A lone tryptophan, set in a helix near a pair of hydrophobic side chains from proline and phenylalanine, marks this site on the haloacid dehalogenase from Dictyobacter. The binder is a nanobody of 115 residues. Every complex described here is a computer model, and every outcome is a prediction drawn from such models, not a measurement.

Target sequence: MKYEAVIFDLFGTLVDNFPPIAFRQLLTQIADVLQAPAEEFIHIWNGELWPRRVRGEFATMHETFRYVCARLGVEPGEEQLEQAARMRYDYSRRSLVPRVDTVETLRCLKEAGYARALISDCSMEIPQLWESSALAPLIDVPIFSCVVKLKKPDPHIYALAFERLGIPAERCLYVGDGGSRELTGATDAGMQAVLICAPHEKEKGHGEHQQEVDGWQGPRIETVKEVLALVDETLEV

Starting nanobody: QLQLVESGGGLVQAGGSMRLSCAASRNLRSYLMGWHRQAPGKQRELVAKIIVKRTRYADSVKGRFTISRDNTKNTVYLQMNSLKVEDTAVYYCAAFDFVYAQEYWGQGTQVTVSS

Predicted starting complex, target first:
């Protein structure tokens, strides 16, 4: 076999990305609960706070909300923080619903003897929700940026996957929807990388994510199940 | 919170065999599992660990010890063959949680190899 493992991105790959409009609506509702000005709250949350959250700078959602509120001159009560945290966790729990072909594909890979790993740039709520997700029983090695305090495309995050899998880079296939130059990082780490771009998620917004997708010269797929043919042409769903 | 309980230790003659068990309080699917030991006056050292598709052993035990796991029983084993007096130590089961990057340790079980 050419490959012994498949390493997946999470959002935009095994599950859908956050729809931008729905996520902005969530953040507006959270800001309202916290009595924070919504526009400024969202600006901080999606802007400077994103790289800090995914590198694990905040231990809890309460700490994160307190930080943003303090920046905005707001001091929410404990009940407001609990409600905001519950809203944020509930949204993330629903976002961990696998795509229609994810579970069967991961089962087929498992039965065929391929190790499955995950590398996700995410904040603390994802590892906290992980064990109750449909994905947890199907992933051997989950790596969360906020836990390991590394972010794609840092080569050390990919090296952790190789170490924890016990499988060298050249025997790993990487699958992601782009963003944070993850596919470039996977390629530089010695893996074959594959872009997945679901038809319902073709638009990646503006900036670096869209640029990586537009410039990608390597293999492209639209569905998770197409991974089966890439690792072994005798595996068909 | 993960709980680890070792069993199977005791006294054995040199050249003999012994099997240690480590029972976990929950599924070990997302854990790196291993055995460590600490001889009197020495630092705790890795003996064996099991990584997804391969096992790793300290040079001093390679070929004599075998680590395995049974996920249906939430149990990790250390089969120790051709035991030597130098293998006398307290043996600890250890787990590393990939999800939270945390270590968990059992209480330890004494293995004594007599000449």
């Amino acid at each position: 076999m050419k490959y012994e493992a498949v390493i997946f991105d999470l959002f935009g790959t095994l599950v859908d990305n956050f729809p931008p409009i729905a996520f902005r609506q969530l953040l507006t509702q959270i800001a309202d609960v916290l009595q924070a000005p919504a526009e400024e709250f969202i600006h901080i949350w999606n802007g400077e706070l994103w790289p800090r959250r995914v590198r694990g700078e905040f231990a809890t959602m309460h700490e994160t909300f307190r930080y943003v509120c303090a920046r905005l001159g707001v001091e929410p009560g404990e009940e407001q923080l609990e409600q905001a945290a519950r809203m944020r966790y509930d949204y993330s729990r629903r976002s961990l619903v696998p795509r229609v072909d994810t579970v069967e594909t991961l089962r087929c890979l498992k039965e065929a003897g391929y190790a499955r790993a995950l590398i996700s740039d995410c904040s603390m709520e994802i590892p906290q929700l992980w064990e109750s997700s449909a994905l947890a029983p199907l992933i051997d090695v989950p790596i969360f940026s906020c836990v390991v305090k590394l972010k794609k495309p840092d080569p050390h995050i990919y090296a952790l996957a190789f170490e924890r899998l016990g499988i060298p880079a050249e025997r790993c296939l990487y699958v992601g929807d782009g963003g944070s130059r993850e596919l470039t990082g996977a390629t530089d780490a010695g893996m074959q990388a594959v872009l997945i771009c679901a038809p319902h998620e073709k638009e990646k917004g503006h900036g670096e994510h869209q640029q990586e997708v537009d410039g990608w010269q390597g293999p492209r797929i639209e569905t998770v199940k197409e991974v089966l043919a890439l690792v072994d042409e005798t595996l068909e769903v | 919170q993960l709980q680890l309980v070792e069993s199977g230790g005791g006294l054995v003659q040199a050249g003999g065999s012994m099997r240690l068990s480590c029972a976990a309080s929950r599924n070990l699917r997302s854990y790196l599992m291993g055995w460590h030991r600490q001889a009197p006056g020495k630092q705790r050292e890795l003996v064996a660990k099991i990584i997804v598709k391969r096992t790793r052993y300290a040079d001093s035990v390679k070929g004599r010890f075998t680590i395995s796991r049974d996920n249906t029983k939430n149990t990790v084993y250390l089969q120790m063959n051709s035991l030597k007096v130098e293998d006398t130590a307290v043996y600890y089961c250890a787990a590393f949680d990939f999800v939270y990057a945390q270590e968990y340790w059992g209480q330890g079980t004494q293995v004594t190899v007599s000449s």

Numbering runs sequentially along each chain, without an antibody scheme. Each variant is built on and compared with the reference, the best design so far. At the start, the binder's CDR1 meets target E131, A136 and P137, CDR2 lies around target L165 and G166, and CDR3 spans a largely nonpolar patch that includes target P127, P142 and F144.

With F98->I in CDR3, computed binding goes down. The phenylalanine rests against target V141, P142 and R164, whereas the isoleucine has no reliable placement. A smaller, branched side chain probably cannot cover this surface as a flat ring does, and F98 stays.

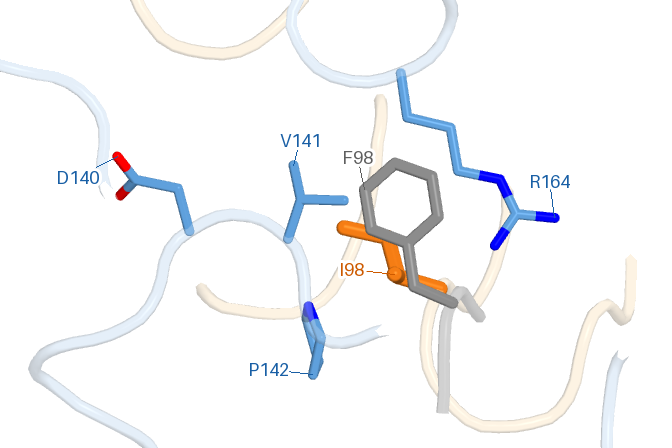
F98->I beside target V141, P142 and R164, with the old side chain in gray, the new one in orange and target residues in blue. Here and below, any dashes link polar atoms that lie close in one sampled model; some don't hold up in repeat predictions, and the text doesn't count them.

R29->K in CDR1 scores far below the reference. The arginine forms a salt bridge with target E131, hydrogen-bonds to the backbone of A136 and lies against A136 and P137. The lysine's position is uncertain. Since the charge is preserved, arginine's reach or its broad hydrogen-bonding head seems to matter.

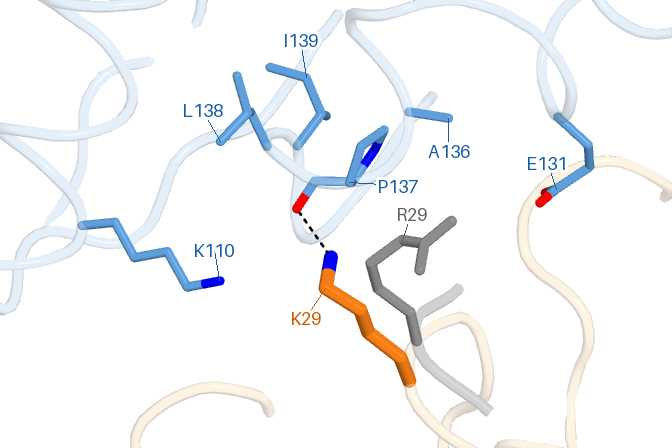
R29->K with target E131, A136 and P137.

When F96->H and Y100->G are combined in CDR3, the modelled interface deteriorates sharply. Binder F96 only grazes target R164, while Y100 sits against target P127 and Q128 and hydrogen-bonds to the P127 backbone. Neither replacement can be placed with confidence. Losing the tyrosine ring is a plausible cause, though the edits are not separated.

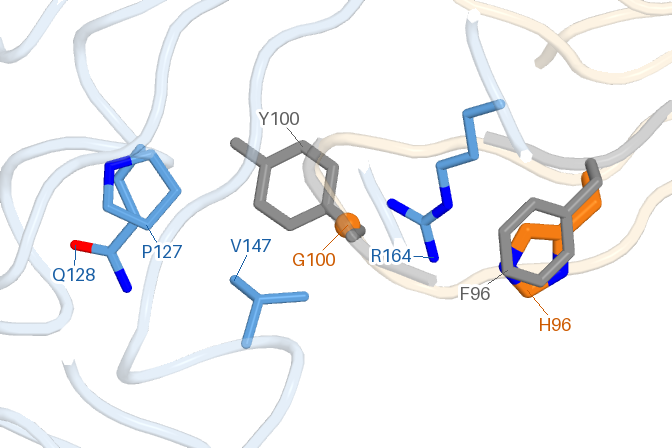
Y100->G and F96->H with target P127, Q128, V147 and R164.

With S30->N in CDR1, computed binding goes up. The serine hardly reaches target E131 and D140. The asparagine hydrogen-bonds to the site's tryptophan, W130, and to the backbone of target I139 and D140, and it leans on P142. Its longer amide, both donor and acceptor, appears to bridge helix and loop. Binder I51 loses contact with target R164, but the variant becomes the reference.

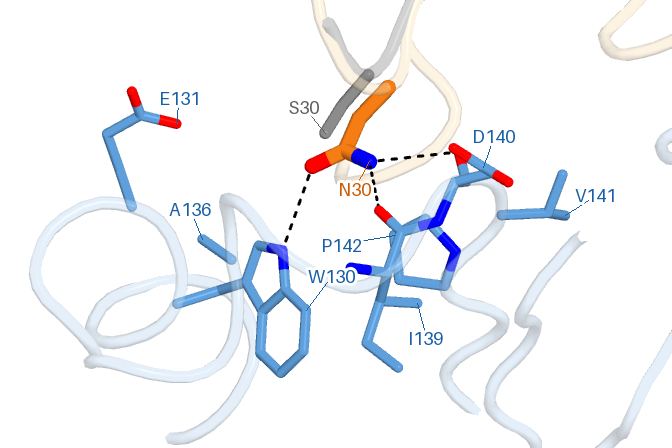
S30->N among target W130, I139, D140 and P142.

F98->E in CDR3 scores far below this reference. The ring's contacts with target V141, P142 and R164 give way to a glutamate with no dependable position. A nearby arginine might seem to invite an acid, but burying a charge against valine and proline is likely to be costly.

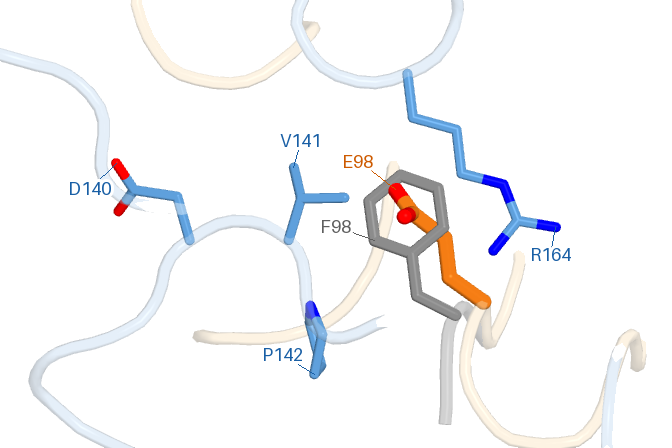
F98->E with target D140, V141, P142 and R164.

After A101->D, also in CDR3, the modelled interface improves. Where alanine just brushes target V147, aspartate settles against it and forms a salt bridge with target R164. From here an acid can apparently reach the arginine without sacrificing a useful ring. The edit is carried forward, although binder V52 lets go of target L165 and binder K53 of target G113 and A115.

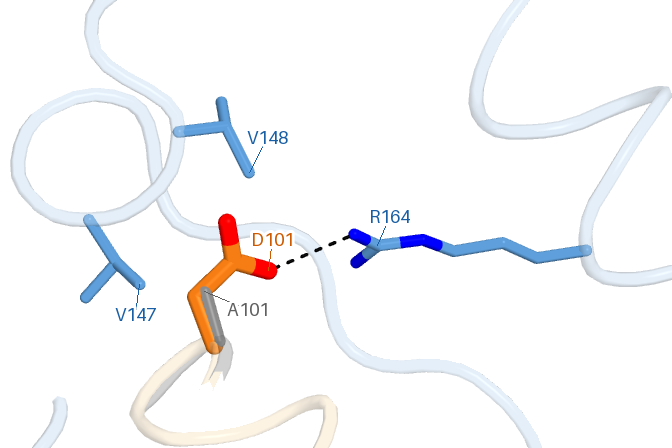
A101->D next to target V147, V148 and R164.

Pairing N30->L in CDR1 with F96->W in CDR3 sends computed binding steeply down. Leucine's side chain cannot make the asparagine's hydrogen bonds to target W130, I139 and D140, and tryptophan adds bulk where phenylalanine only skims target R164. Either could be responsible, since the model locates neither new residue reliably.

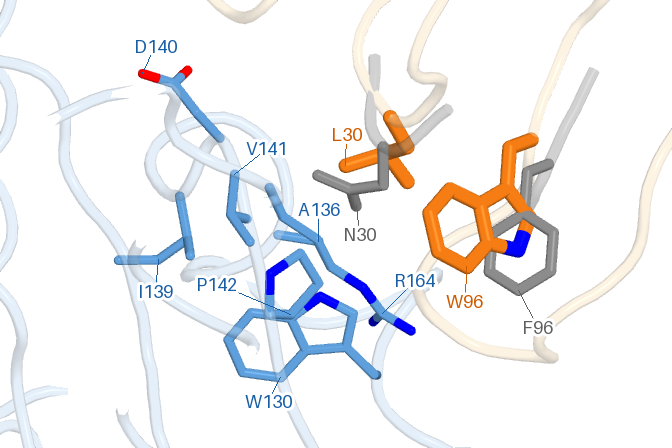
N30->L and F96->W with target W130, I139, D140 and R164.

F96->G alone leaves computed binding about level. The faint contact with target R164 disappears. Elsewhere, binder K53 regains target G113 and A115 and adds I167, while binder D101 slips off target V147. The ring at position 96 seems dispensable, but the reference is unchanged and keeps F96.

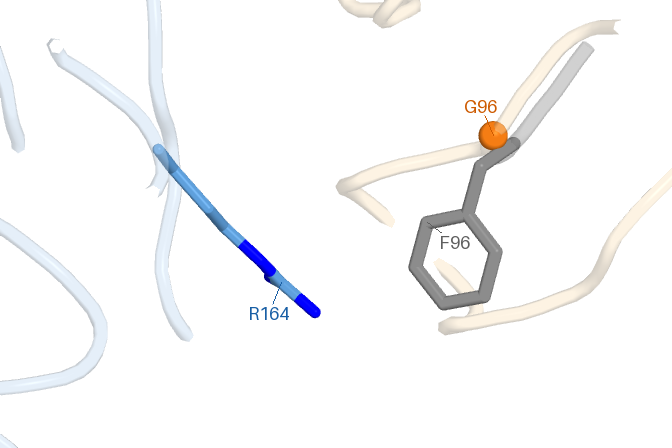
F96->G near target R164.

The CDR3 variant with F96->Y and F98->W scores far below the reference. Binder F98 had fitted against target V141, P142 and R164, with F96 at the edge of that arginine, and neither larger ring finds a well-defined position. Crowding is a possible reason. Keeping both residues aromatic is evidently not enough.

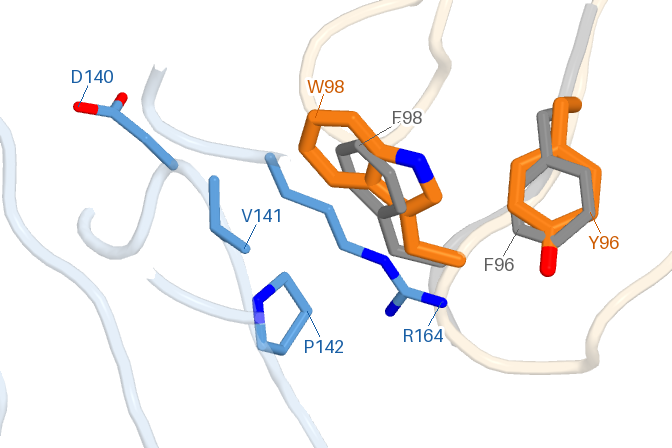
F98->W and F96->Y with target V141, P142 and R164.

With R29->L in CDR1 and V99->M in CDR3, the modelled interface deteriorates badly. In the reference, binder R29 touches target P137, and V99 nestles among target P127, W130 and F144. Both replacements are left in doubtful positions. Methionine may be too long for the hollow, or the loss of arginine may suffice, as the earlier lysine variant suggests.

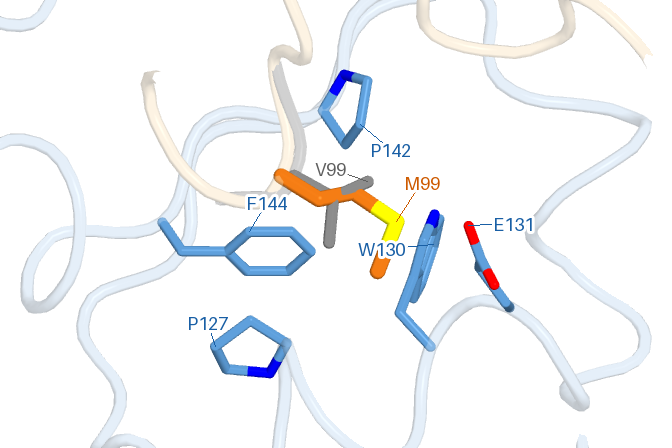
V99->M facing target P127, W130 and F144.

R56->K in CDR2 together with Y100->F in CDR3 scores above the reference, and both edits are kept. Binder position 56 has no lasting contact with the target before or after. Phenylalanine gives up the tyrosine's hydrogen bond to the target P127 backbone but lies against Q128 as well as P127. The ring may matter more than the hydroxyl, though the gain cannot be assigned to either edit.

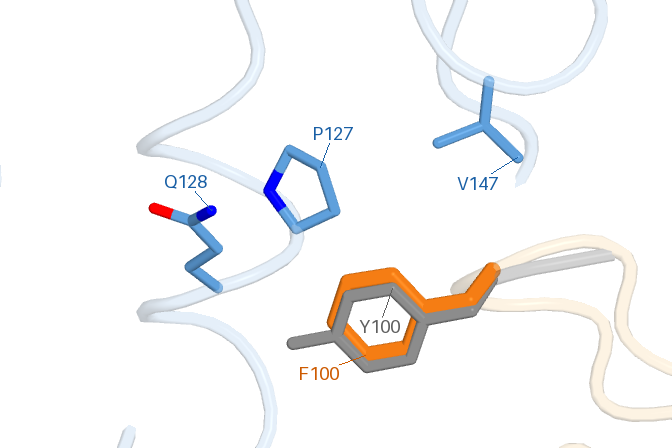
Y100->F with target P127, Q128 and V147.

Under N30->M in CDR1, computed binding goes down a long way. Methionine lies against target E131, abandoning the hydrogen bonds to W130, I139 and D140 and the contact with P142. Binder R29 also loses the salt bridge to target E131 that it has in this reference, and binder V99 parts from W130. This single edit supports the view that position 30 needs a compact polar group.

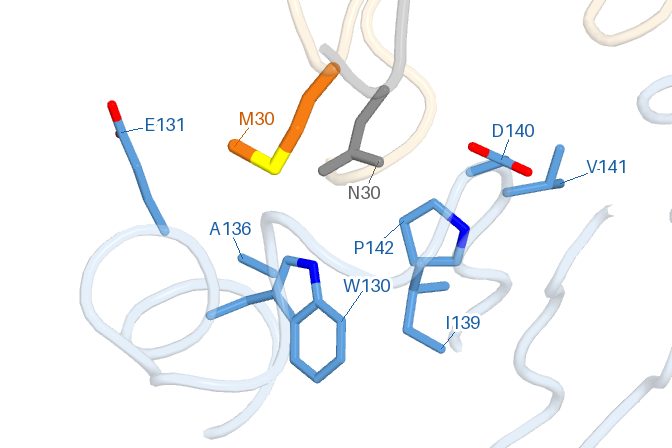
N30->M among target W130, E131, I139 and D140.

R54->M in CDR2 plus D101->S in CDR3 scores below the reference. The arginine has a salt bridge to target E4, a hydrogen bond to the G166 backbone and contact with G166 and I167, whereas methionine only rests on G166. Serine loses the aspartate's bridge to target R164 and merely grazes V147, V148 and R164. Contacts gained by binder R29 with target A136, and by binder K53 with target I167, apparently do not offset the missing charge pairs.

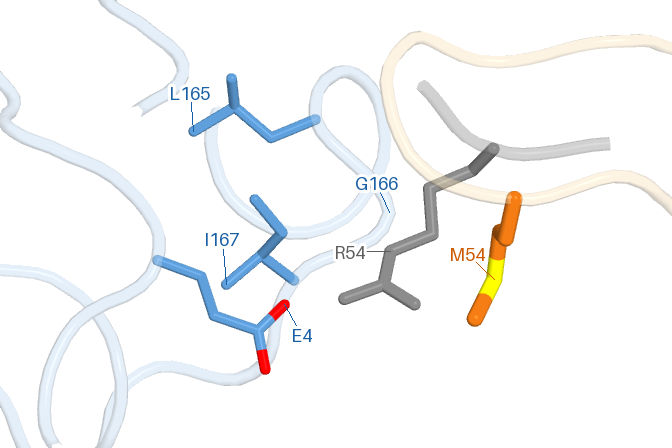
R54->M with target E4, G166 and I167.

When L32->E in CDR1 accompanies I51->L in CDR2, the modelled interface improves, and both edits enter the reference. Neither residue at position 32 holds a contact with the target. Binder I51, by now back against target R164, is replaced by a leucine that meets G166. Binder K53 gains contact with target A115 and I167 and a backbone-to-backbone hydrogen bond with L165. The altered branching may let CDR2 seat more closely, but an indirect effect of E32 is also possible.

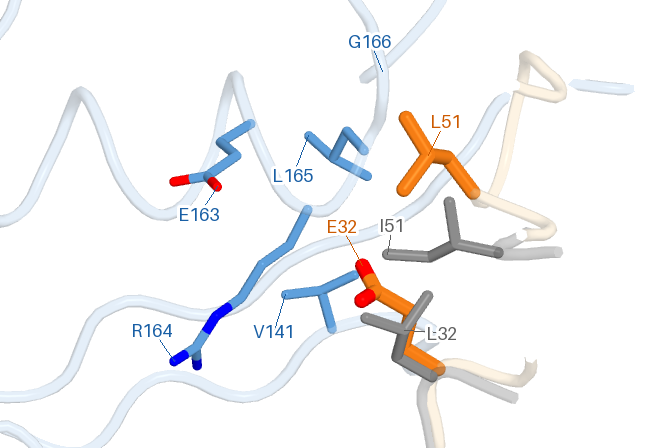
I51->L and L32->E with target R164, L165 and G166.

Combining K53->G in CDR2 with V99->T in CDR3 drives computed binding far down. Glycine loses the lysine's hydrogen bonds to target G113 and L165 and its contact with A115 and I167. Binder L51 also comes away from target G166, and binder V52 from target A115 and L165. Threonine keeps the valine's contacts with target P127, W130 and F144. A loosened CDR2 is the likelier cause, although a hydroxyl in that nonpolar hollow could contribute.

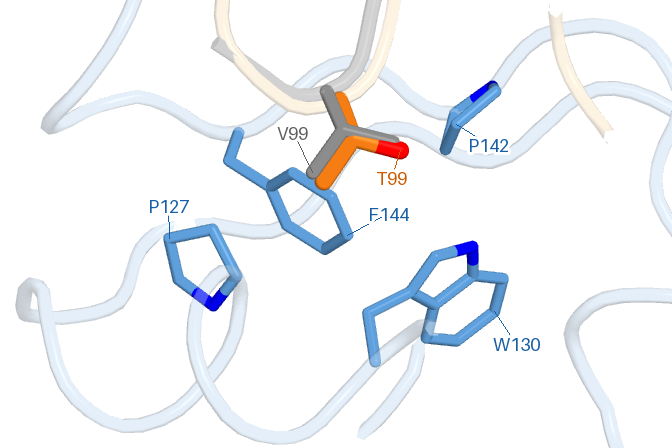
V99->T facing target P127, W130 and F144.

The best design overall carries S30->N, L32->E, I51->L, R56->K, Y100->F and A101->D. It scores far above the starting nanobody, and its interface is predicted with confidence.

Final nanobody: QLQLVESGGGLVQAGGSMRLSCAASRNLRNYEMGWHRQAPGKQRELVAKILVKRTKYADSVKGRFTISRDNTKNTVYLQMNSLKVEDTAVYYCAAFDFVFDQEYWGQGTQVTVSS

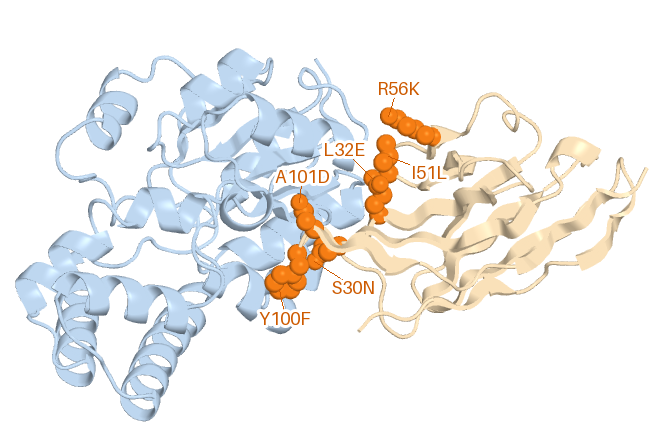
The whole final complex, with the target in pale blue, the binder in pale orange and side chains that differ from the start as orange spheres.

The predictions favor a binder with a closely fitted nonpolar CDR3 and polar anchors around it. In CDR3, that means phenylalanine at 98 against target V141, P142 and R164, a small hydrophobic residue at 99 among target P127, W130 and F144, a ring at 100 over target P127, and aspartate at 101 to pair with target R164. In CDR1, they favor asparagine at 30, bonded to target W130 and the I139 and D140 backbone, and arginine at 29 along target A136 and P137. Binder R26 supplies the salt bridge to target E131 in the final model. In CDR2, the favored L51, V52 and K53 lie around target A115 and the stretch from L165 to I167, while binder R54 pairs with target E4.

The clearest things to avoid are lysine at 29, methionine at 30, and isoleucine or glutamate at 98, each tested alone. Paired edits also argue, less directly, against leucine at 29 or 30, glycine at 53 or 100, larger rings at 96 and 98, a longer or polar residue at 99, and removing the charges at 54 and 101.